A proline in a loop near the N-terminus marked the site on the target, a FeoA family protein from Bifidobacterium. Arginines surrounded it, and the binder was a nanobody.

Target sequence: MTLRDCPRGVRVVVDDVDLDDRHRFRLREIGLARGVELRVIQRGVFGGRVIAFGDERIALDGGTARAVHVRLARDEAKRNDENGDRNEC

Starting nanobody: QVQLQESGGGLVQAGGSLRLSCAASAAISSFMVVGWYRQAPGKERAAAAAATSDGRTQAADSVKGRFTISRDNAKNTVYLQMNSLKPEDTAVYYCAAFERGPDLKEYWGQGTQVTVSS

Numbering ran sequentially along each chain, not by an antibody convention. All structures and outcomes here were computed, and none came from an assay. Each mutant was built on, and compared with, the best design so far, the incumbent.

Phe98→Trp enlarged a CDR3 ring that rested on the target's Pro7. This mutant was predicted to bind far more weakly than the incumbent. It had no reliable pose, so the reason was uncertain, but the indole may have been too bulky.

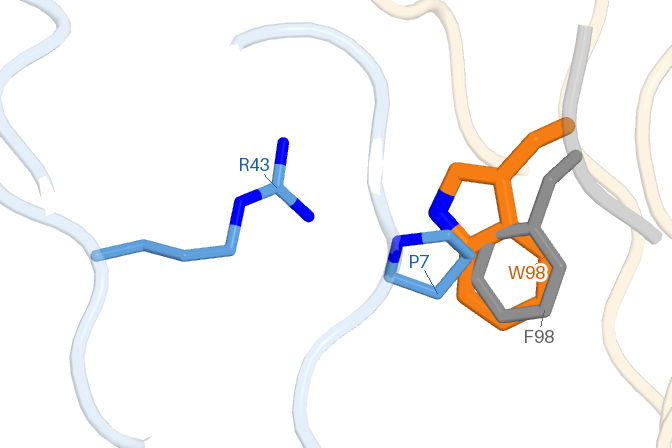
Phe98→Trp near target Pro7 and Arg43, with the old side chain gray, the new one orange and target residues blue. In every panel, a dashed line is a polar contact in that particular model; the text counts only contacts that most of the models share.

Val33→Glu replaced a CDR1 side chain that also lay against the target's Pro7. Predicted binding weakened sharply. No dependable pose emerged; a carboxylate was probably ill suited to covering a nonpolar ring.

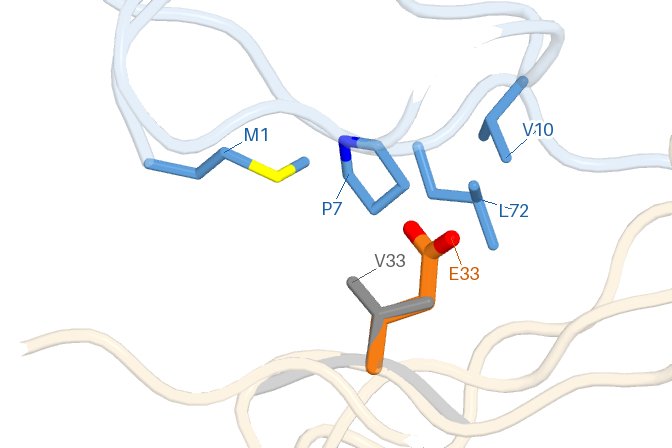
Val33→Glu, overlaid on the earlier pose, with target Met1, Pro7, Val10 and Leu72.

Phe98→Leu swapped the ring on target Pro7 for a branched chain. The computed verdict was strongly unfavorable. The complex could not be placed with confidence, suggesting that hydrophobicity alone was insufficient here.

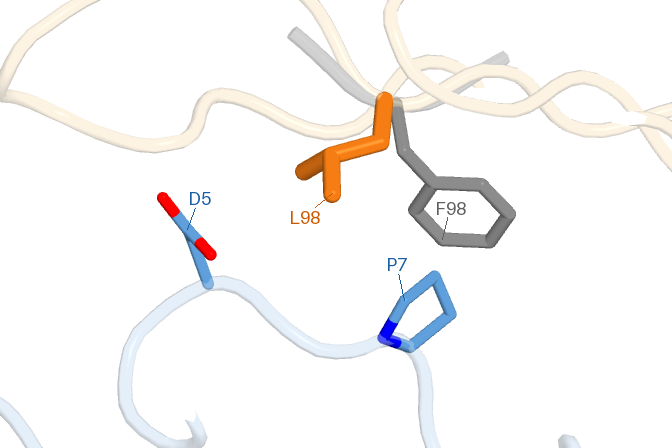
Phe98→Leu, overlaid on the earlier pose, with target Asp5 and Pro7.

Glu99→Arg reversed a CDR3 charge that had no stable contact with the target. The modelled complex bound more tightly, and this mutant became the incumbent. The arginine made no stable contact either. Binder Ala47 gained packing on target Gly9, while binder Lys64 and Leu104 stopped packing on target Asp75 and Arg43, respectively. These shifts did not readily explain the gain.

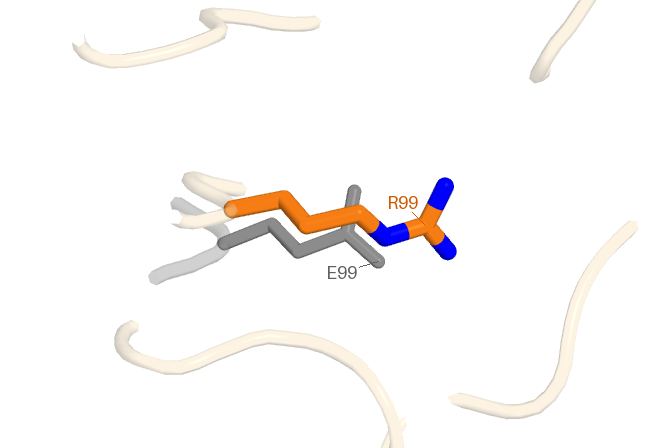
Glu99→Arg, with no target residue close enough to draw.

Met32→Ile changed a CDR1 residue that touched the target's Met1 and Asp5. It was a predicted gain and joined Arg99 in the incumbent. The isoleucine kept only Met1, while binder Thr52, Arg56 and Lys64 gained packing on target Met1, Arg71 and Asp75, respectively. Binder Thr57 lost a backbone hydrogen bond to target Asp75, and Lys64 no longer sat near the like-charged target Arg11. The shorter, stiffer side chain may have let the neighboring loops settle better.

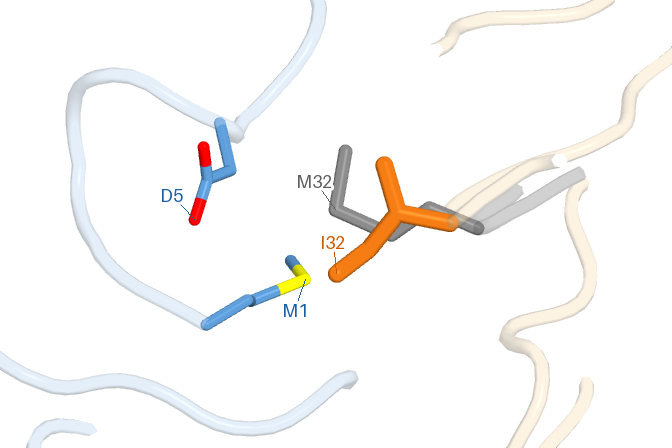
Met32→Ile with target Met1 and Asp5.

Phe98→Ile put a β-branched residue in place of the ring contacting target Pro7. The mutant was expected to bind far more weakly. Again no trustworthy pose resulted. Aromatic faces stack well on proline, which an aliphatic chain presumably could not reproduce.

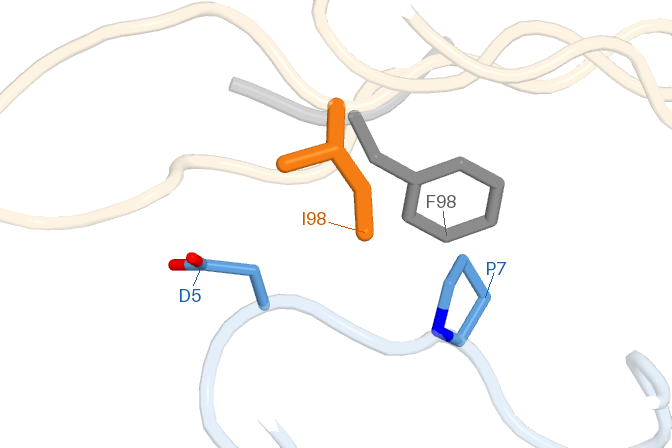
Phe98→Ile, overlaid on the earlier pose, with target Asp5 and Pro7.

Ala51→Tyr enlarged a CDR2 residue that only grazed the target's Leu72. Modelled binding weakened. The tyrosine found no lasting target contact, and neighboring Ala50 came off target Val10, so the added bulk may have disturbed CDR2.

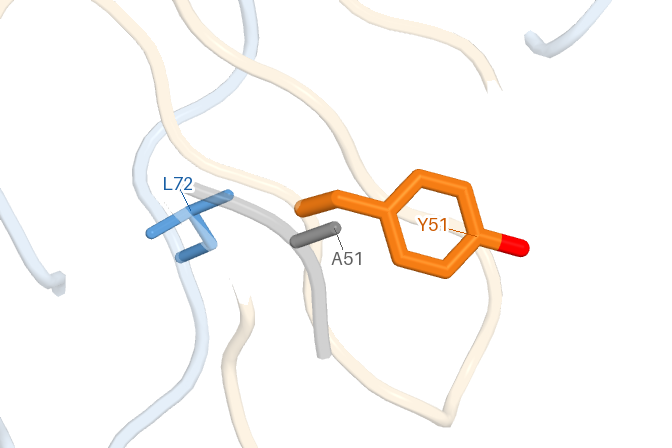
Ala51→Tyr with target Leu72.

Leu104→Arg altered a CDR3 residue that packed against the target's Asp5 and Pro7 and hydrogen-bonded through its backbone to target Arg43. The predicted verdict was heavily unfavorable. The arginine held no steady contact, and binder Ala50 and Thr52 lost target Val10 and Met1. It likely forfeited leucine's fit while adding positive charge to a basic patch.

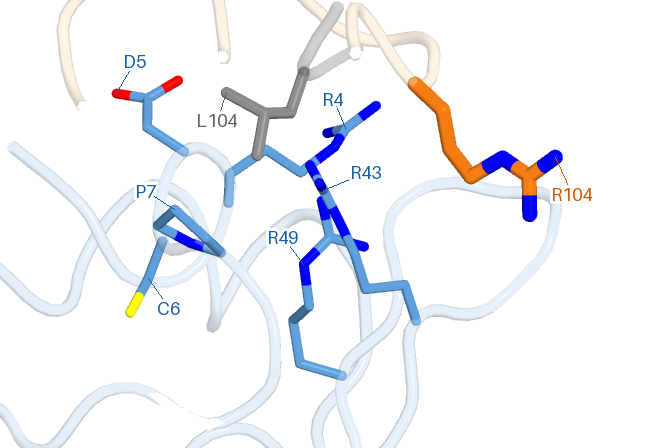
Leu104→Arg with target Arg4, Asp5, Cys6, Pro7, Arg43 and Arg49.

Arg56→Asn removed a CDR2 charge that sat close to the target's Arg71 and Arg74, from a side chain packing on both and on Leu72. The computed complex bound about as tightly as the incumbent, which was retained. The asparagine kept Leu72 and Arg74, and binder Thr52 left target Met1. Reduced repulsion may have offset reduced packing.

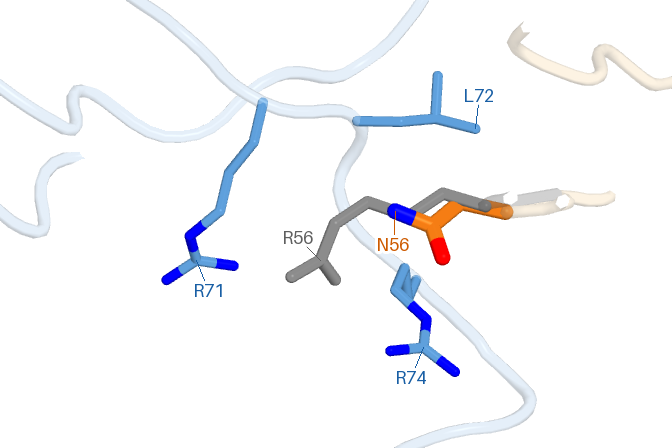
Arg56→Asn with target Arg71, Leu72 and Arg74.

Phe98→Leu was tried again, now alongside Ile32 and Arg99, with the original ring still on target Pro7. It was a large predicted loss. The nanobody adopted a different pose, with the leucine against target Gly44 and Gly48, consistent with phenylalanine helping to fix the original orientation.

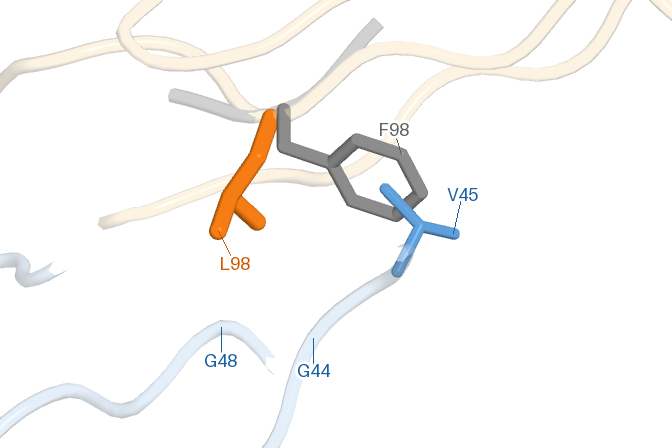
Phe98→Leu, with the old binder overlaid on the new pose, near target Gly44, Val45 and Gly48.

Ala51→Pro constrained the backbone where CDR2 brushed the target's Leu72. This mutant was predicted to bind much more weakly. No credible pose was found. Proline lacks an amide hydrogen and may have distorted a segment that tyrosine also seemed to unsettle.

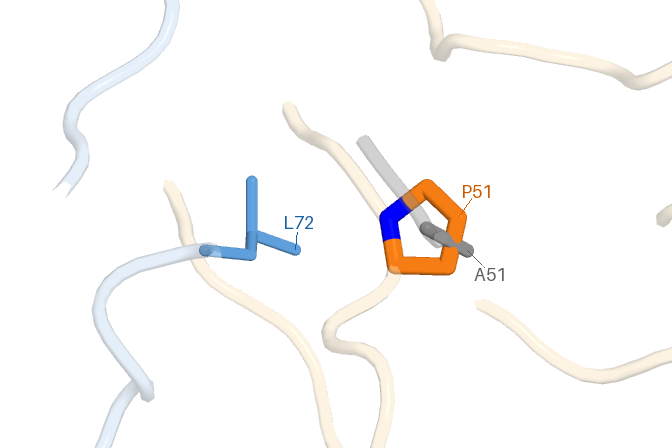
Ala51→Pro, overlaid on the earlier pose, with target Leu72.

Asp103→Gln neutralized a CDR3 residue that formed salt bridges with the target's Arg4, Arg43 and Arg49. Computed binding weakened. The glutamine merely skimmed target Val45, suggesting that a neutral amide could not replace a carboxylate among these arginines.

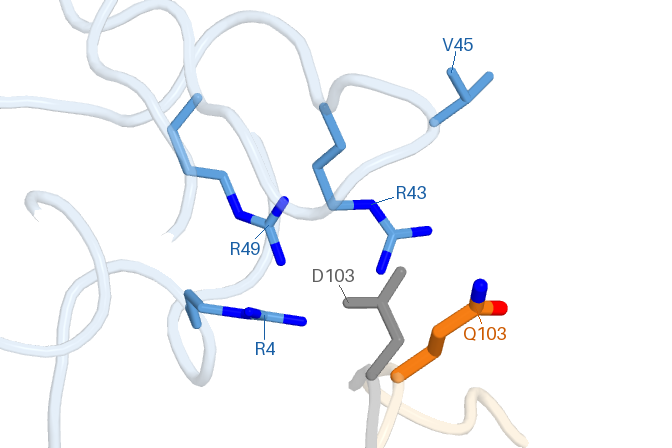
Asp103→Gln with target Arg4, Arg43, Val45 and Arg49.

Phe98→Tyr added a hydroxyl to the ring lying on target Pro7. The modelled verdict was strongly unfavorable. The tyrosine still packed on Pro7, and binder Thr57 regained its backbone bond to target Asp75, but binder Ile32 lost target Met1. The contacts hardly accounted for so large a drop; perhaps the position required phenylalanine's exact size and lack of polarity.

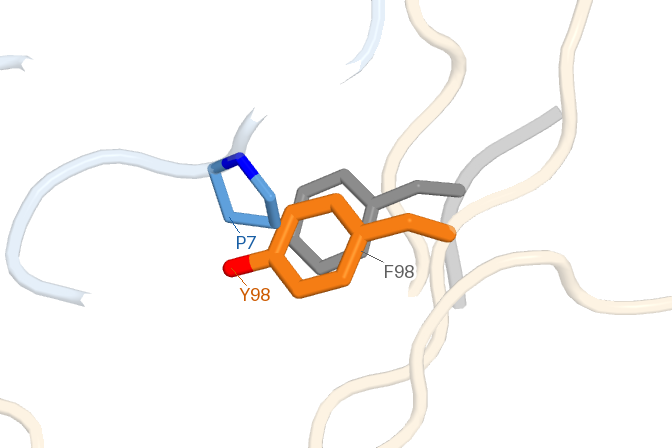
Phe98→Tyr with target Pro7.

Val33→Ile slightly lengthened the CDR1 side chain touching target Pro7. The complex was expected to bind about as tightly as before, and valine stayed. The isoleucine kept Pro7 and reached target Met1 as binder Thr52 lost it, apparently an even trade that preserved the nonpolar contact.

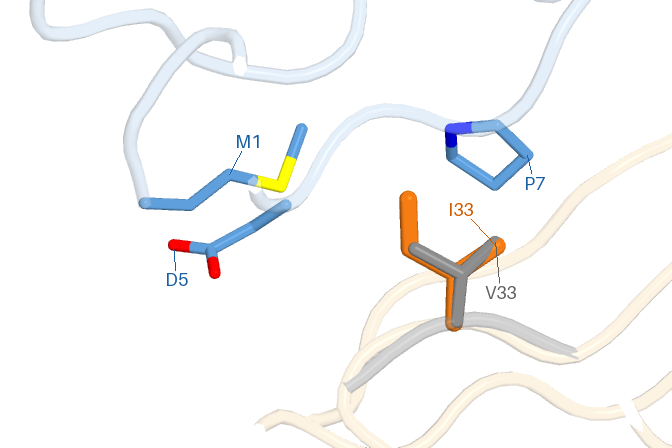
Val33→Ile, with the old binder overlaid on the new pose, near target Met1, Asp5 and Pro7.

Thr57→Ser removed a methyl from a CDR2 residue in marginal contact with the target's Leu72, Ala73, Arg74 and Asp75. It was essentially neutral in the prediction and was not kept. The serine skimmed the same stretch, so the methyl probably contributed little.

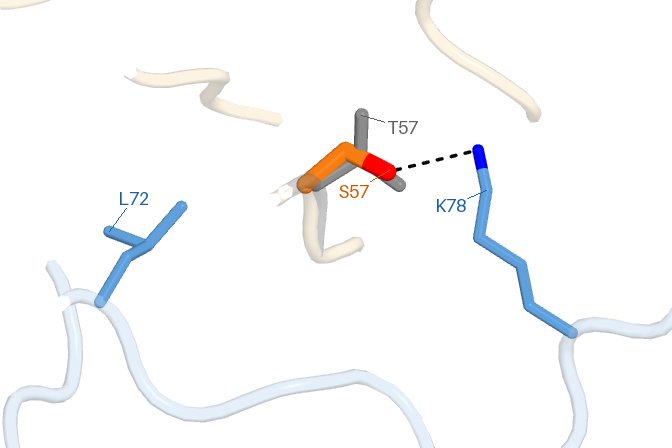
Thr57→Ser, with the old binder overlaid on the new pose, near target Leu72 and Lys78.

Gln58→Arg replaced a CDR2 residue that hydrogen-bonded to the backbone of target Arg11 and Ala73 and packed against Arg11 and Leu72. The mutant was predicted to bind far more weakly. Its pose was unresolved, but a longer, cationic side chain would probably have broken those bonds and repelled the nearby arginines.

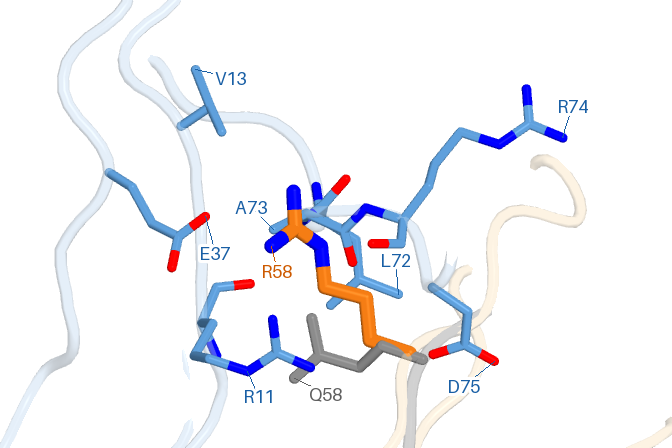
Gln58→Arg, overlaid on the earlier pose, with target Arg11, Leu72, Ala73, Arg74 and Asp75 among the residues drawn.

Leu104→Phe placed a ring where leucine met the target's Asp5, Pro7 and Arg43. Predicted binding fell steeply. The phenylalanine packed on Asp5 and Arg43 but lost Pro7 and the backbone hydrogen bond, implying that shape mattered as well as hydrophobicity.

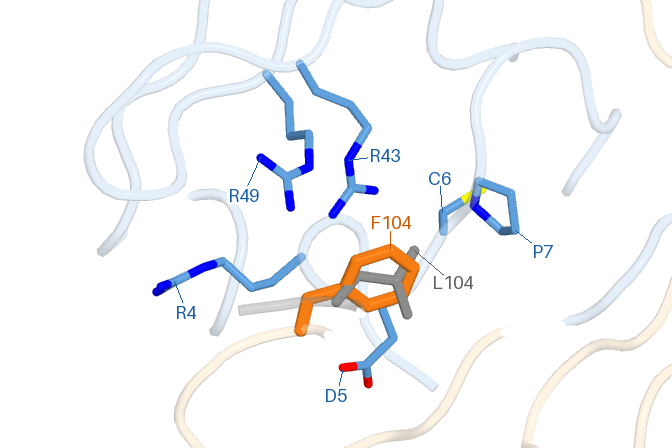
Leu104→Phe with target Arg4, Asp5, Cys6, Pro7, Arg43 and Arg49.

Leu104→Asn put a polar residue of similar size at the same contact with target Asp5, Pro7 and Arg43. The computed verdict was very unfavorable. The asparagine instead packed on target Arg4 and hydrogen-bonded to its backbone. Every replacement for this leucine had given up Pro7, a likely shared cause.

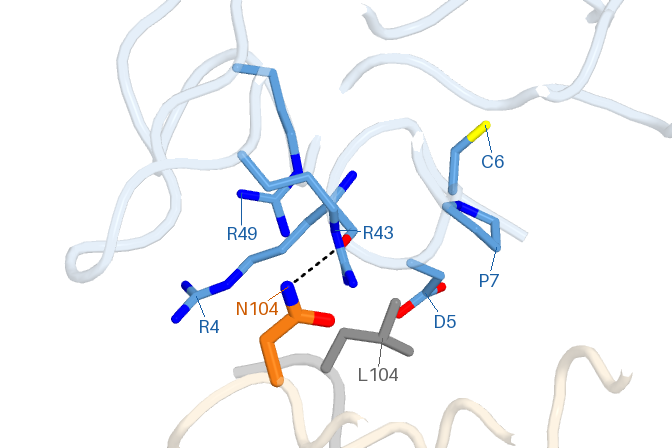
Leu104→Asn with target Arg4, Asp5, Cys6, Pro7, Arg43 and Arg49.

Thr52→Ala trimmed a CDR2 residue lying against the target's Met1 and Leu72. The modelled complex bound about as tightly as the incumbent, which stood. The alanine kept only Leu72. Binder Ala50 moved from target Val10 to Leu72, Thr57 regained its backbone bond to target Asp75, and Ile32 lost target Met1. These changes seemed to cancel.

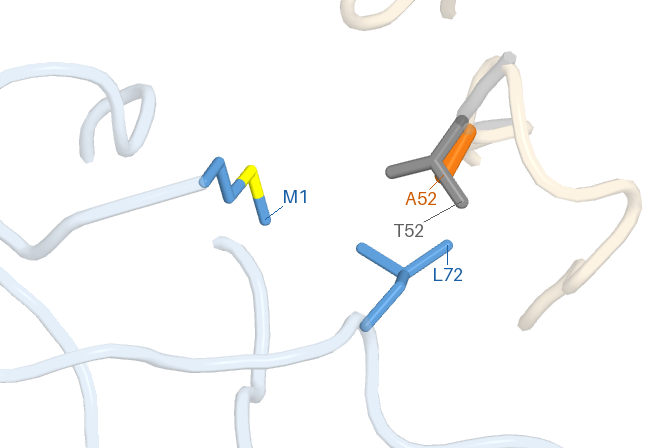
Thr52→Ala with target Met1 and Leu72.

The best design overall was Met32→Ile/Glu99→Arg, which had a confidently modelled interface and was predicted to bind far better than the starting nanobody.

Final sequence: QVQLQESGGGLVQAGGSLRLSCAASAAISSFIVVGWYRQAPGKERAAAAAATSDGRTQAADSVKGRFTISRDNAKNTVYLQMNSLKPEDTAVYYCAAFRRGPDLKEYWGQGTQVTVSS

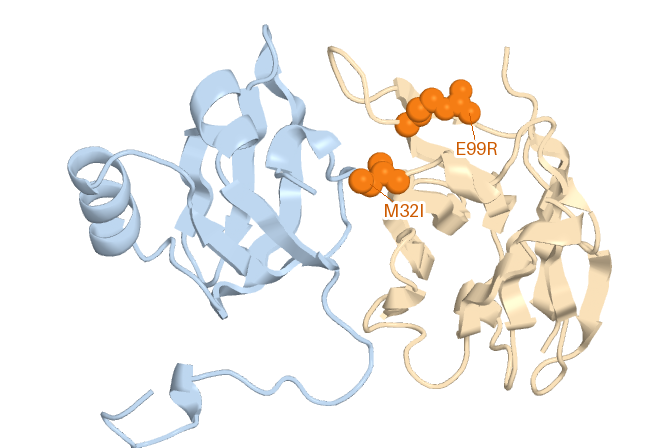
The final complex, with the target pale blue, the binder pale orange and the substituted side chains Ile32 and Arg99 as orange spheres.

The predictions favored a closely fitted nonpolar cover for the target's Pro7: phenylalanine at binder position 98, leucine at 104, and valine or isoleucine at 33. Around it, they favored a carboxylate at binder 103 facing target Arg4, Arg43 and Arg49, and glutamine at 58 bonding to the target backbone. Salt bridges from binder Arg100 to target Asp5 and from binder Glu106 to target Arg43 were also present, though untested. Isoleucine was preferred to methionine at binder 32, beside target Met1, and arginine to glutamate at 99, for reasons the contacts left open.

Binder positions 52, 56 and 57 tolerated the smaller residues tried, without a predicted gain. The models argued against replacing Phe98 or Leu104 even with close relatives, placing an acid at 33 or an arginine at 58, neutralizing Asp103, and putting a bulky residue or proline at 51.